Designing a minibinder against a Pontibacter DNA alkylation repair enzyme

The surface covered on the target, a DNA alkylation repair enzyme from Pontibacter, is mostly helical. It combines a hydrophobic patch with several glutamates and neighbouring loops. The binder has 66 residues and three helices. All structures and binding effects here are computed rather than measured, and they may be mistaken.

Target sequence: MEEEELLQKLSQPLGKLQIQELAAKTNSGKLSVQQLLVFSSSPKDRSVAFRAAWVLEYVAYTFPKQFLPYLPAFVDKLPAQHNQSCQRHYSKILMCCANPDANPLYKAAWRALPDREPVVETMFEWLINPRTPVAVKVNCLDVLVYLQPEFPWVKDELLAQTEFLMKDGSPAMLSRGKRILKRFFPRNGR

Starting binder: SYVEQALGFIIRLLAAGNPSDSLQDFLAMLLNKVIRYVRNGGRFTEDDDREDRRDRDRRLRDRERQ

Modelled complex:
């Protein structure tokens, strides 16, 4: 699919079925995952970027073999993603890739990344930023749970941020925070 | 509040000991963001988004020079 045809498709409102159809074209080789990454990272048109990120999320969950070669490029683009609608999709991709118990196809590729510390820093940046939606913040917490064994300083800070965010938190934050605290304090968290 | 959350993060990480060079740069970026927020009367502006992109790009260039 040519770049201009993809731009035209992403410039119009798309429902879930159209997103799934576009994602399936990556599996048949008719659509480039690299182009989706580029569009999702662009600050020019926030709606095009949002739809590209949505397609990219579906590719990561449904066609992991197509996404795998682009995992390093995705991680490299992560710190520059300031579009909150894209951040929601990017955080879902990270939950898929970083979870050691989810898709085994990602396990080796995730471990082979040269540096995962920028992922940790980006997750805390989004978590602390008051403009970050709660839906993104709860995803950031999950990603940090997956990463904390690799970075000794992360566990205590993750728990401090979780407790802070729960004080006046929405139902979504309270529910996720309780689950996280129970994971690390199973006898005290009951 | 944002100030409480961000300063708590910075203080705890500095108190925990020797942060990596990458983490030190991240803490400095976050501190600058807090200072701008306070100077702007507790508000974020469109200029903050541009400054965050410039700071991130500079950090990446500095790390690649190593």
């Amino acid at each position: 699919m040519e770049e201009e045809e993809l731009l035209q498709k992403l410039s119009q409102p798309l429902g879930k079925l159209q997103i799934q159809e576009l994602a399936a074209k990556t599996n048949s080789g008719k659509l480039s995952v690299q182009q989706l990454l580029v569009f999702s990272s662009s600050p020019k048109d926030r709606s095009v970027a949002f739809r590209a990120a949505w397609v990219l999320e579906y590719v990561a969950y449904t066609f992991p073999k197509q996404f795998l070669p682009y995992l390093p490029a995705f991680v490299d683009k992560l710190p520059a993603q300031h579009n909150q609608s894209c951040q929601r999709h990017y955080s879902k991709i990270l939950m898929c890739c970083a979870n050691p118990d989810a898709n085994p196809l990602y396990k080796a590729a995730w471990r082979a990344l040269p540096d995962r510390e920028p992922v940790v820093e980006t997750m805390f940046e989004w978590l602390i930023n008051p403009r970050t939606p709660v839906a993104v913040k709860v995803n950031c917490l999950d990603v940090l749970v997956y990463l904390q064994p690799e970075f000794p300083w992360v566990k205590d800070e993750l728990l401090a941020q979780t407790e802070f965010l729960m004080k006046d938190g929405s139902p979504a934050m309270l529910s996720r925070g309780k689950r996280i605290l129970k994971r690390f304090f199973p006898r005290n968290g009951r | 509040s944002y100030v409480e959350q961000a300063l708590g993060f910075i203080i705890r990480l500095l108190a925990a000991g020797n942060p990596s060079d990458s983490l030190q740069d991240f803490l400095a970026m976050l501190l600058n963001k807090v200072i701008r927020y306070v100077r702007n009367g507790g508000r974020f502006t469109e200029d903050d988004d541009r400054e965050d992109r410039r700071d991130r790009d500079r950090r990446l260039r500095d790390r690649e020079r190593q």

Each step edits the template, meaning the best design so far. Edits always name binder residues.

1. What does F44L do to a binder loop that rests on target P130 and R131? Predicted affinity increases, and this becomes the template. Leucine keeps only P130, while binder E46 gains a salt bridge to target R46 and binder D49 a hydrogen bond to target N129. The smaller side chain may let the third helix settle better.

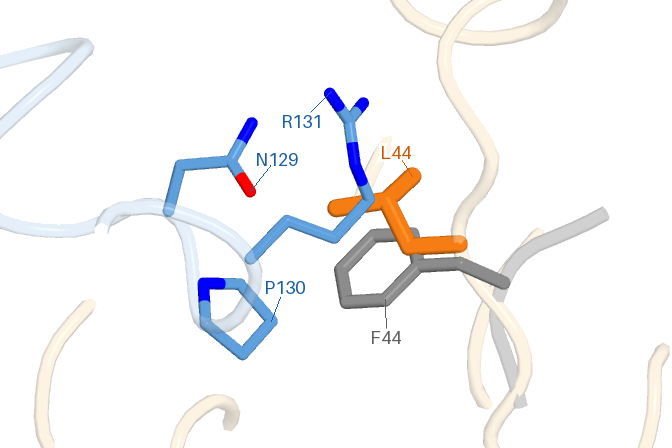
F44L beside target N129, P130 and R131, with the old side chain gray, the new one orange and the target's residues blue. Each close-up shows one of several predicted models, with close polar atoms joined by dashes; the text counts only contacts that most of the models share.

2. Binder R12 forms a salt bridge with target E157 and touches A160, so how does R12Y fare? It ranks far lower. The model cannot place this variant reliably, but losing the positive partner for E157 is a plausible cause.

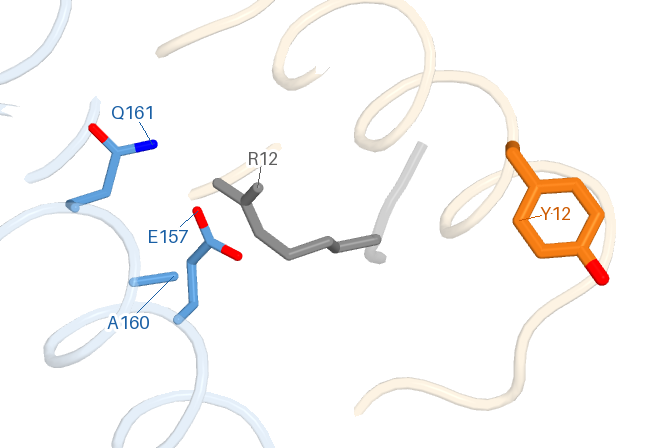
R12Y, overlaid on the earlier pose, with target E157, A160 and Q161.

3. What follows from L23S+E46D, where the leucine lies against target W153 and the glutamate meets target R46 and H82? Predicted affinity decreases sharply. Serine hydrogen-bonds to target E117 and E121, and aspartate only grazes target R131. The new bonds apparently cannot replace the lost packing and salt bridge, though neither edit can be blamed alone.

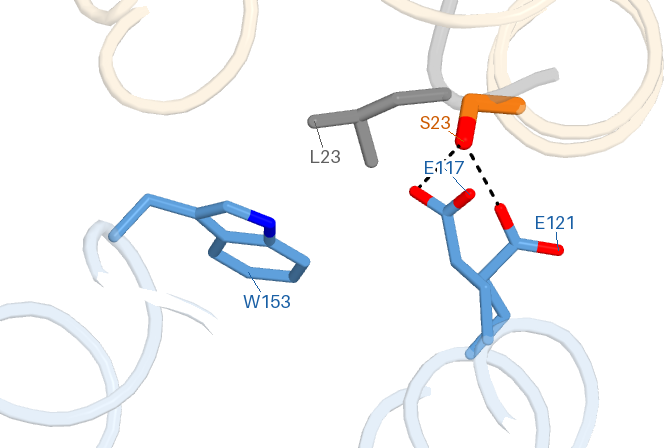
L23S with target E117, E121 and W153.

4. How about F9H+L13S, given that binder F9 nestles among target F124, I128, W153 and E157, and binder L13 also meets W153? The pair is predicted to be very damaging. Histidine keeps those neighbours and adds a hydrogen bond to E157, while serine hardly reaches W153. Together they probably make the binder too polar for this patch.

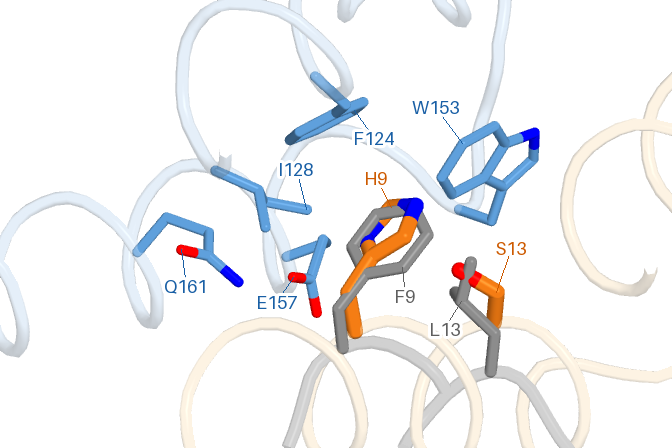
F9H+L13S among target F124, I128, W153 and E157.

5. What happens with E4W, where the glutamate leans on target F164? The design ranks lower. Despite its size, tryptophan only brushes F164, suggesting that a nearby aromatic ring is of little use without the geometry to pack against it.

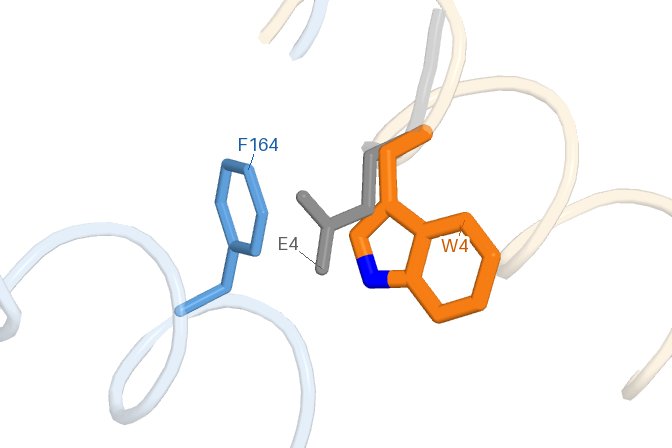
E4W next to target F164.

6. Does S1E matter, when the serine only skims target F164? Predicted affinity is much lower. The glutamate now lies on F164, but binder E4 loses that contact, and binder Q5 loses its hold on target I128 and the backbone of L127. The new contact seems to displace more useful ones.

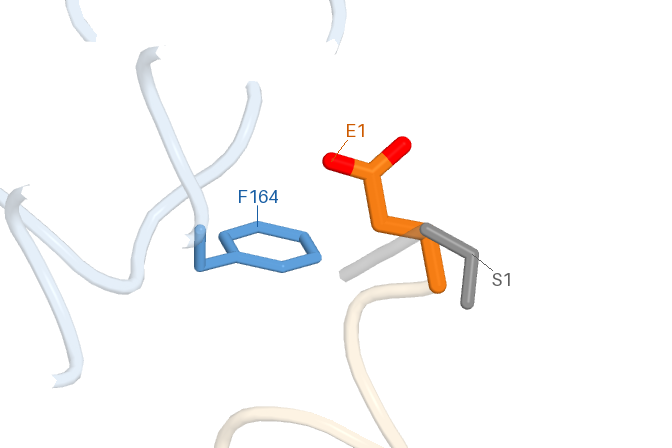
S1E next to target F164.

7. What comes of D52F, at an aspartate with no consistent target contact in the template? It is predicted to be advantageous and is carried forward. Phenylalanine finds no consistent partner either, but binder K33 gains a salt bridge to target E125, and binder Y37 reaches target P130. The aspartate lay near E125 in the starting design, so removing its charge may ease repulsion.

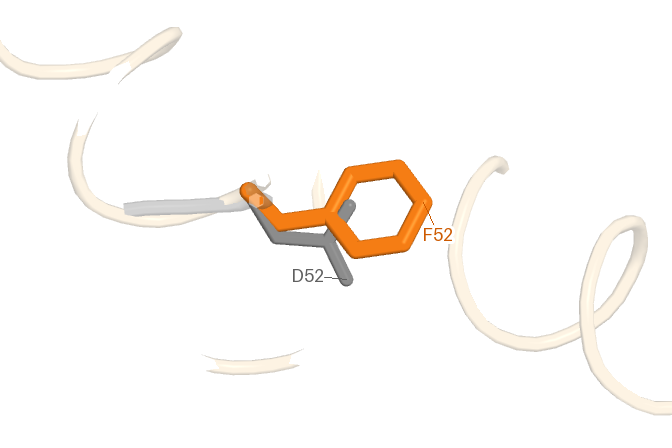
D52F, with no target residue close enough to be drawn.

8. Binder S22 hydrogen-bonds to target E121, so what does S22T do? By the model, the variant is far less likely to bind. Threonine bonds to target E117 instead, and binder L44 leaves target P130. The extra methyl group may shift how the second helix sits.

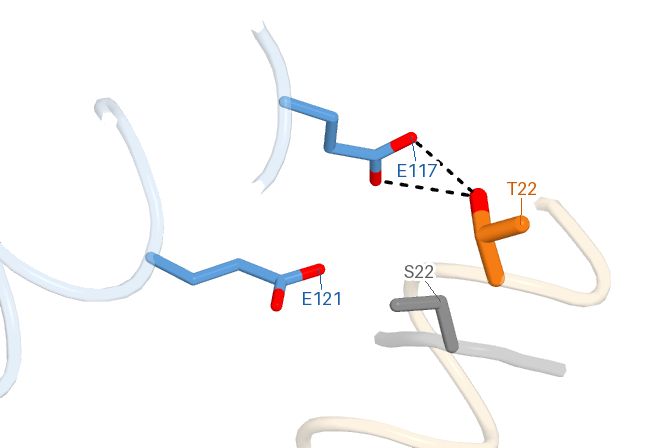
S22T with target E117 and E121.

9. How does E4R+F26I fare, when the glutamate touches target F164 and the phenylalanine covers target E121, F124 and E125? It ranks far below the template. No dependable bound arrangement emerges, so contacts cannot explain the result or separate the edits.

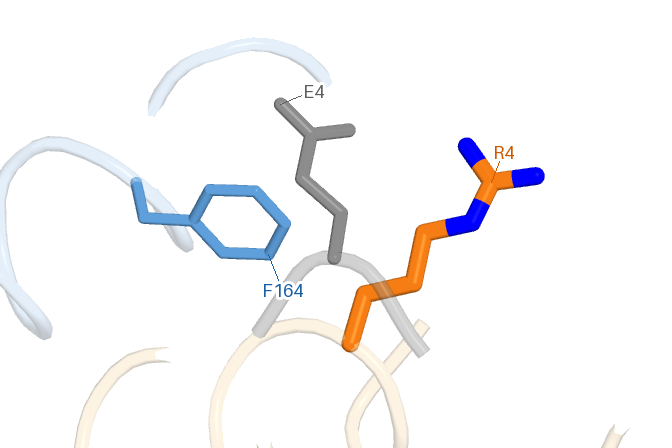
E4R, overlaid on the earlier pose, beside target F164.

10. What about R50S, at an arginine that touches target H82 and sits near the similarly charged target R46? It is predicted to be tolerated, ranking about level, and the template keeps R50. Serine scarcely reaches H82, so that contact probably contributes little.

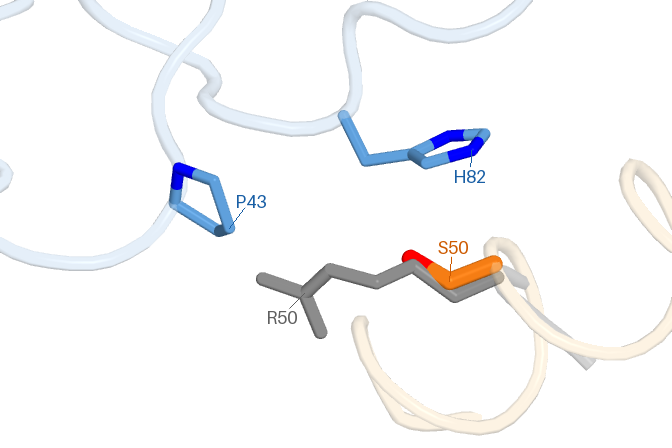
R50S with target P43 and H82.

11. What is the effect of E4D+L23M, whose original residues rest on target F164 and W153, respectively? Predicted affinity decreases greatly. Aspartate nearly loses F164, while methionine keeps W153 and adds target E121. Binder contacts with target P130 also fall away, so these conservative edits may together disturb the wider fit.

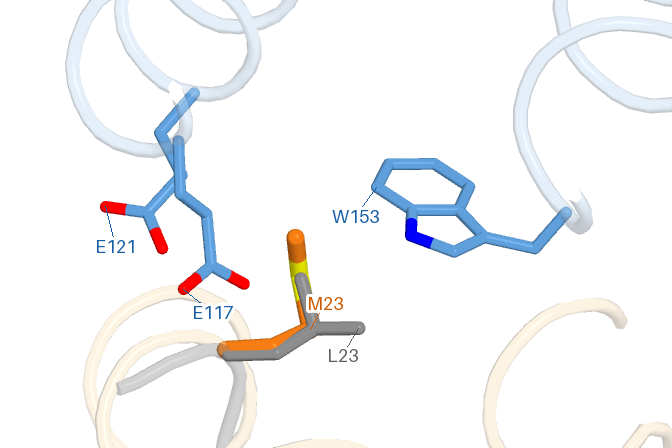
L23M with target E117, E121 and W153.

12. Binder L13 sits against target W153 and E157, so where does L13Y rank? It ranks lower. Tyrosine retains W153 but loses E157, and binder Q5 loses its hydrogen bond to the backbone of target L127. The larger ring may nudge the first helix out of position.

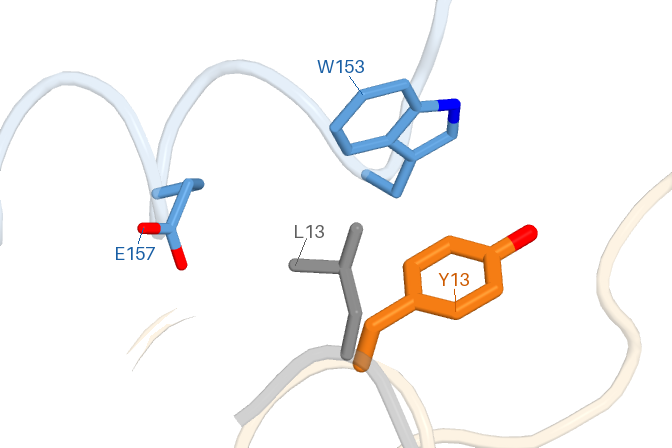
L13Y with target W153 and E157.

13. What does M29A+R53E do, when the methionine grazes target E125 and the arginine touches target P79 and forms a salt bridge with E125? Predicted affinity is higher, and both edits enter the template. Alanine has no lasting contact, while glutamate meets target A80 and hydrogen-bonds to H82. The backbone of binder L23 also regains a hydrogen bond to target E121. These gains may outweigh the lost salt bridge, but neither edit is tested alone.

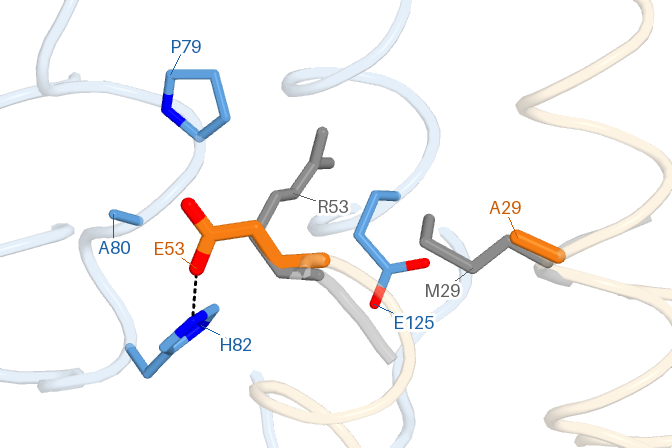
M29A+R53E with target P79, A80, H82 and E125.

14. How does R50V compare, with the arginine still lying against target H82? Predicted affinity is essentially unchanged, and the template stays as it is. Valine makes only glancing contact with H82, as serine does, again suggesting an undemanding position.

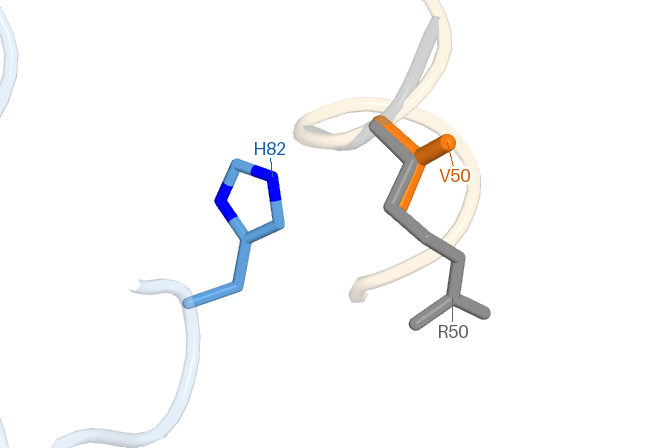
R50V next to target H82.

15. What results from F9R+E46W, where the phenylalanine covers the patch around target W153 and the glutamate pairs with target R46 and R131? The model finds this variant much less likely to bind and gives it no reliable placement. Putting a charge on hydrophobic surface, removing the salt bridges, or both could be responsible.

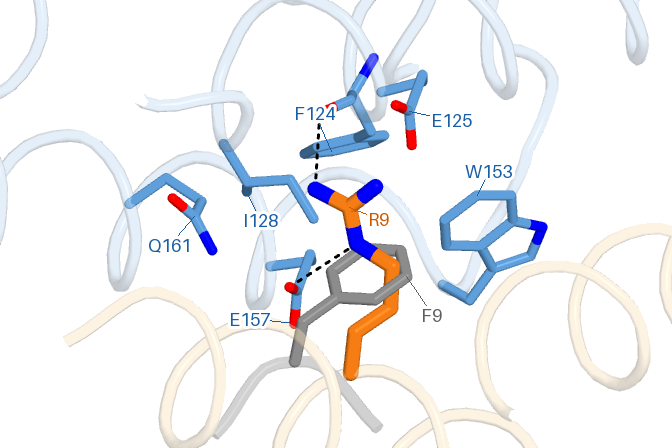
F9R with target F124, I128, W153 and E157.

16. How does D49E+R56Y fare, given the aspartate's links to target H82, N129 and R131 and the arginine's salt bridge to target E121? It is predicted to be severely damaging. Glutamate keeps H82 and N129 but loses the salt bridge to R131, while tyrosine touches target P79 and hydrogen-bonds to E121. The lost charge pairing may explain the drop, though the share of each edit is unknown.

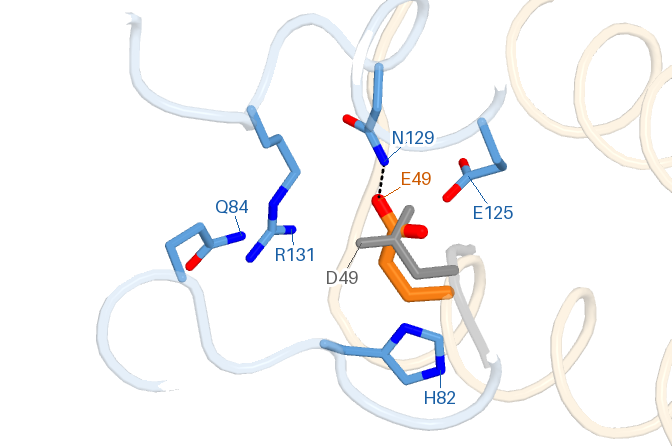
D49E with target H82, E125, N129 and R131.

The best design overall is the template from step 13, carrying M29A+F44L+D52F+R53E. It ranks far higher than the start, and its interface is predicted with confidence. In this design, binder F52 rests against target E125.

Final binder: SYVEQALGFIIRLLAAGNPSDSLQDFLAALLNKVIRYVRNGGRLTEDDDREFERDRDRRLRDRERQ

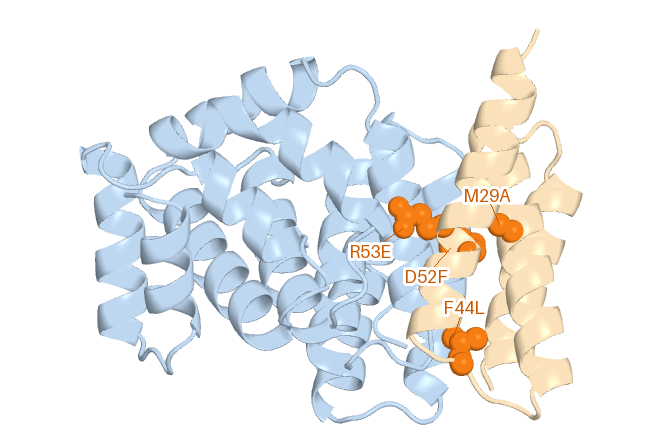
The whole final complex, with the target pale blue, the binder pale orange and side chains that differ from the start as orange spheres.

What does this target want from a binder? On the first helix, the predictions favor hydrophobic F9 and L13 over the patch around target W153, with a positive R12 facing target E157. They also favor keeping binder E4 against target F164 and binder Q5 bonded to the backbone of target L127, a bond lost in several lower-ranking designs. On the second helix, the favored design has a small S22 bonding to target E121, hydrophobic L23 and F26, and a positive K33 opposite target E125.

Toward the target's loops, the predictions favor leucine at binder position 44, phenylalanine over aspartate at 52, and E53 together with A29. The best design also retains acidic E46 and D49 near target R46 and R131, and basic R56 opposite target E121. Binder position 50 accepts serine or valine. The changes to avoid, by the model, are making the hydrophobic contacts polar, adding bulk at positions 4, 13 or 22, placing glutamate at position 1, and giving up the salt bridges that the best design retains.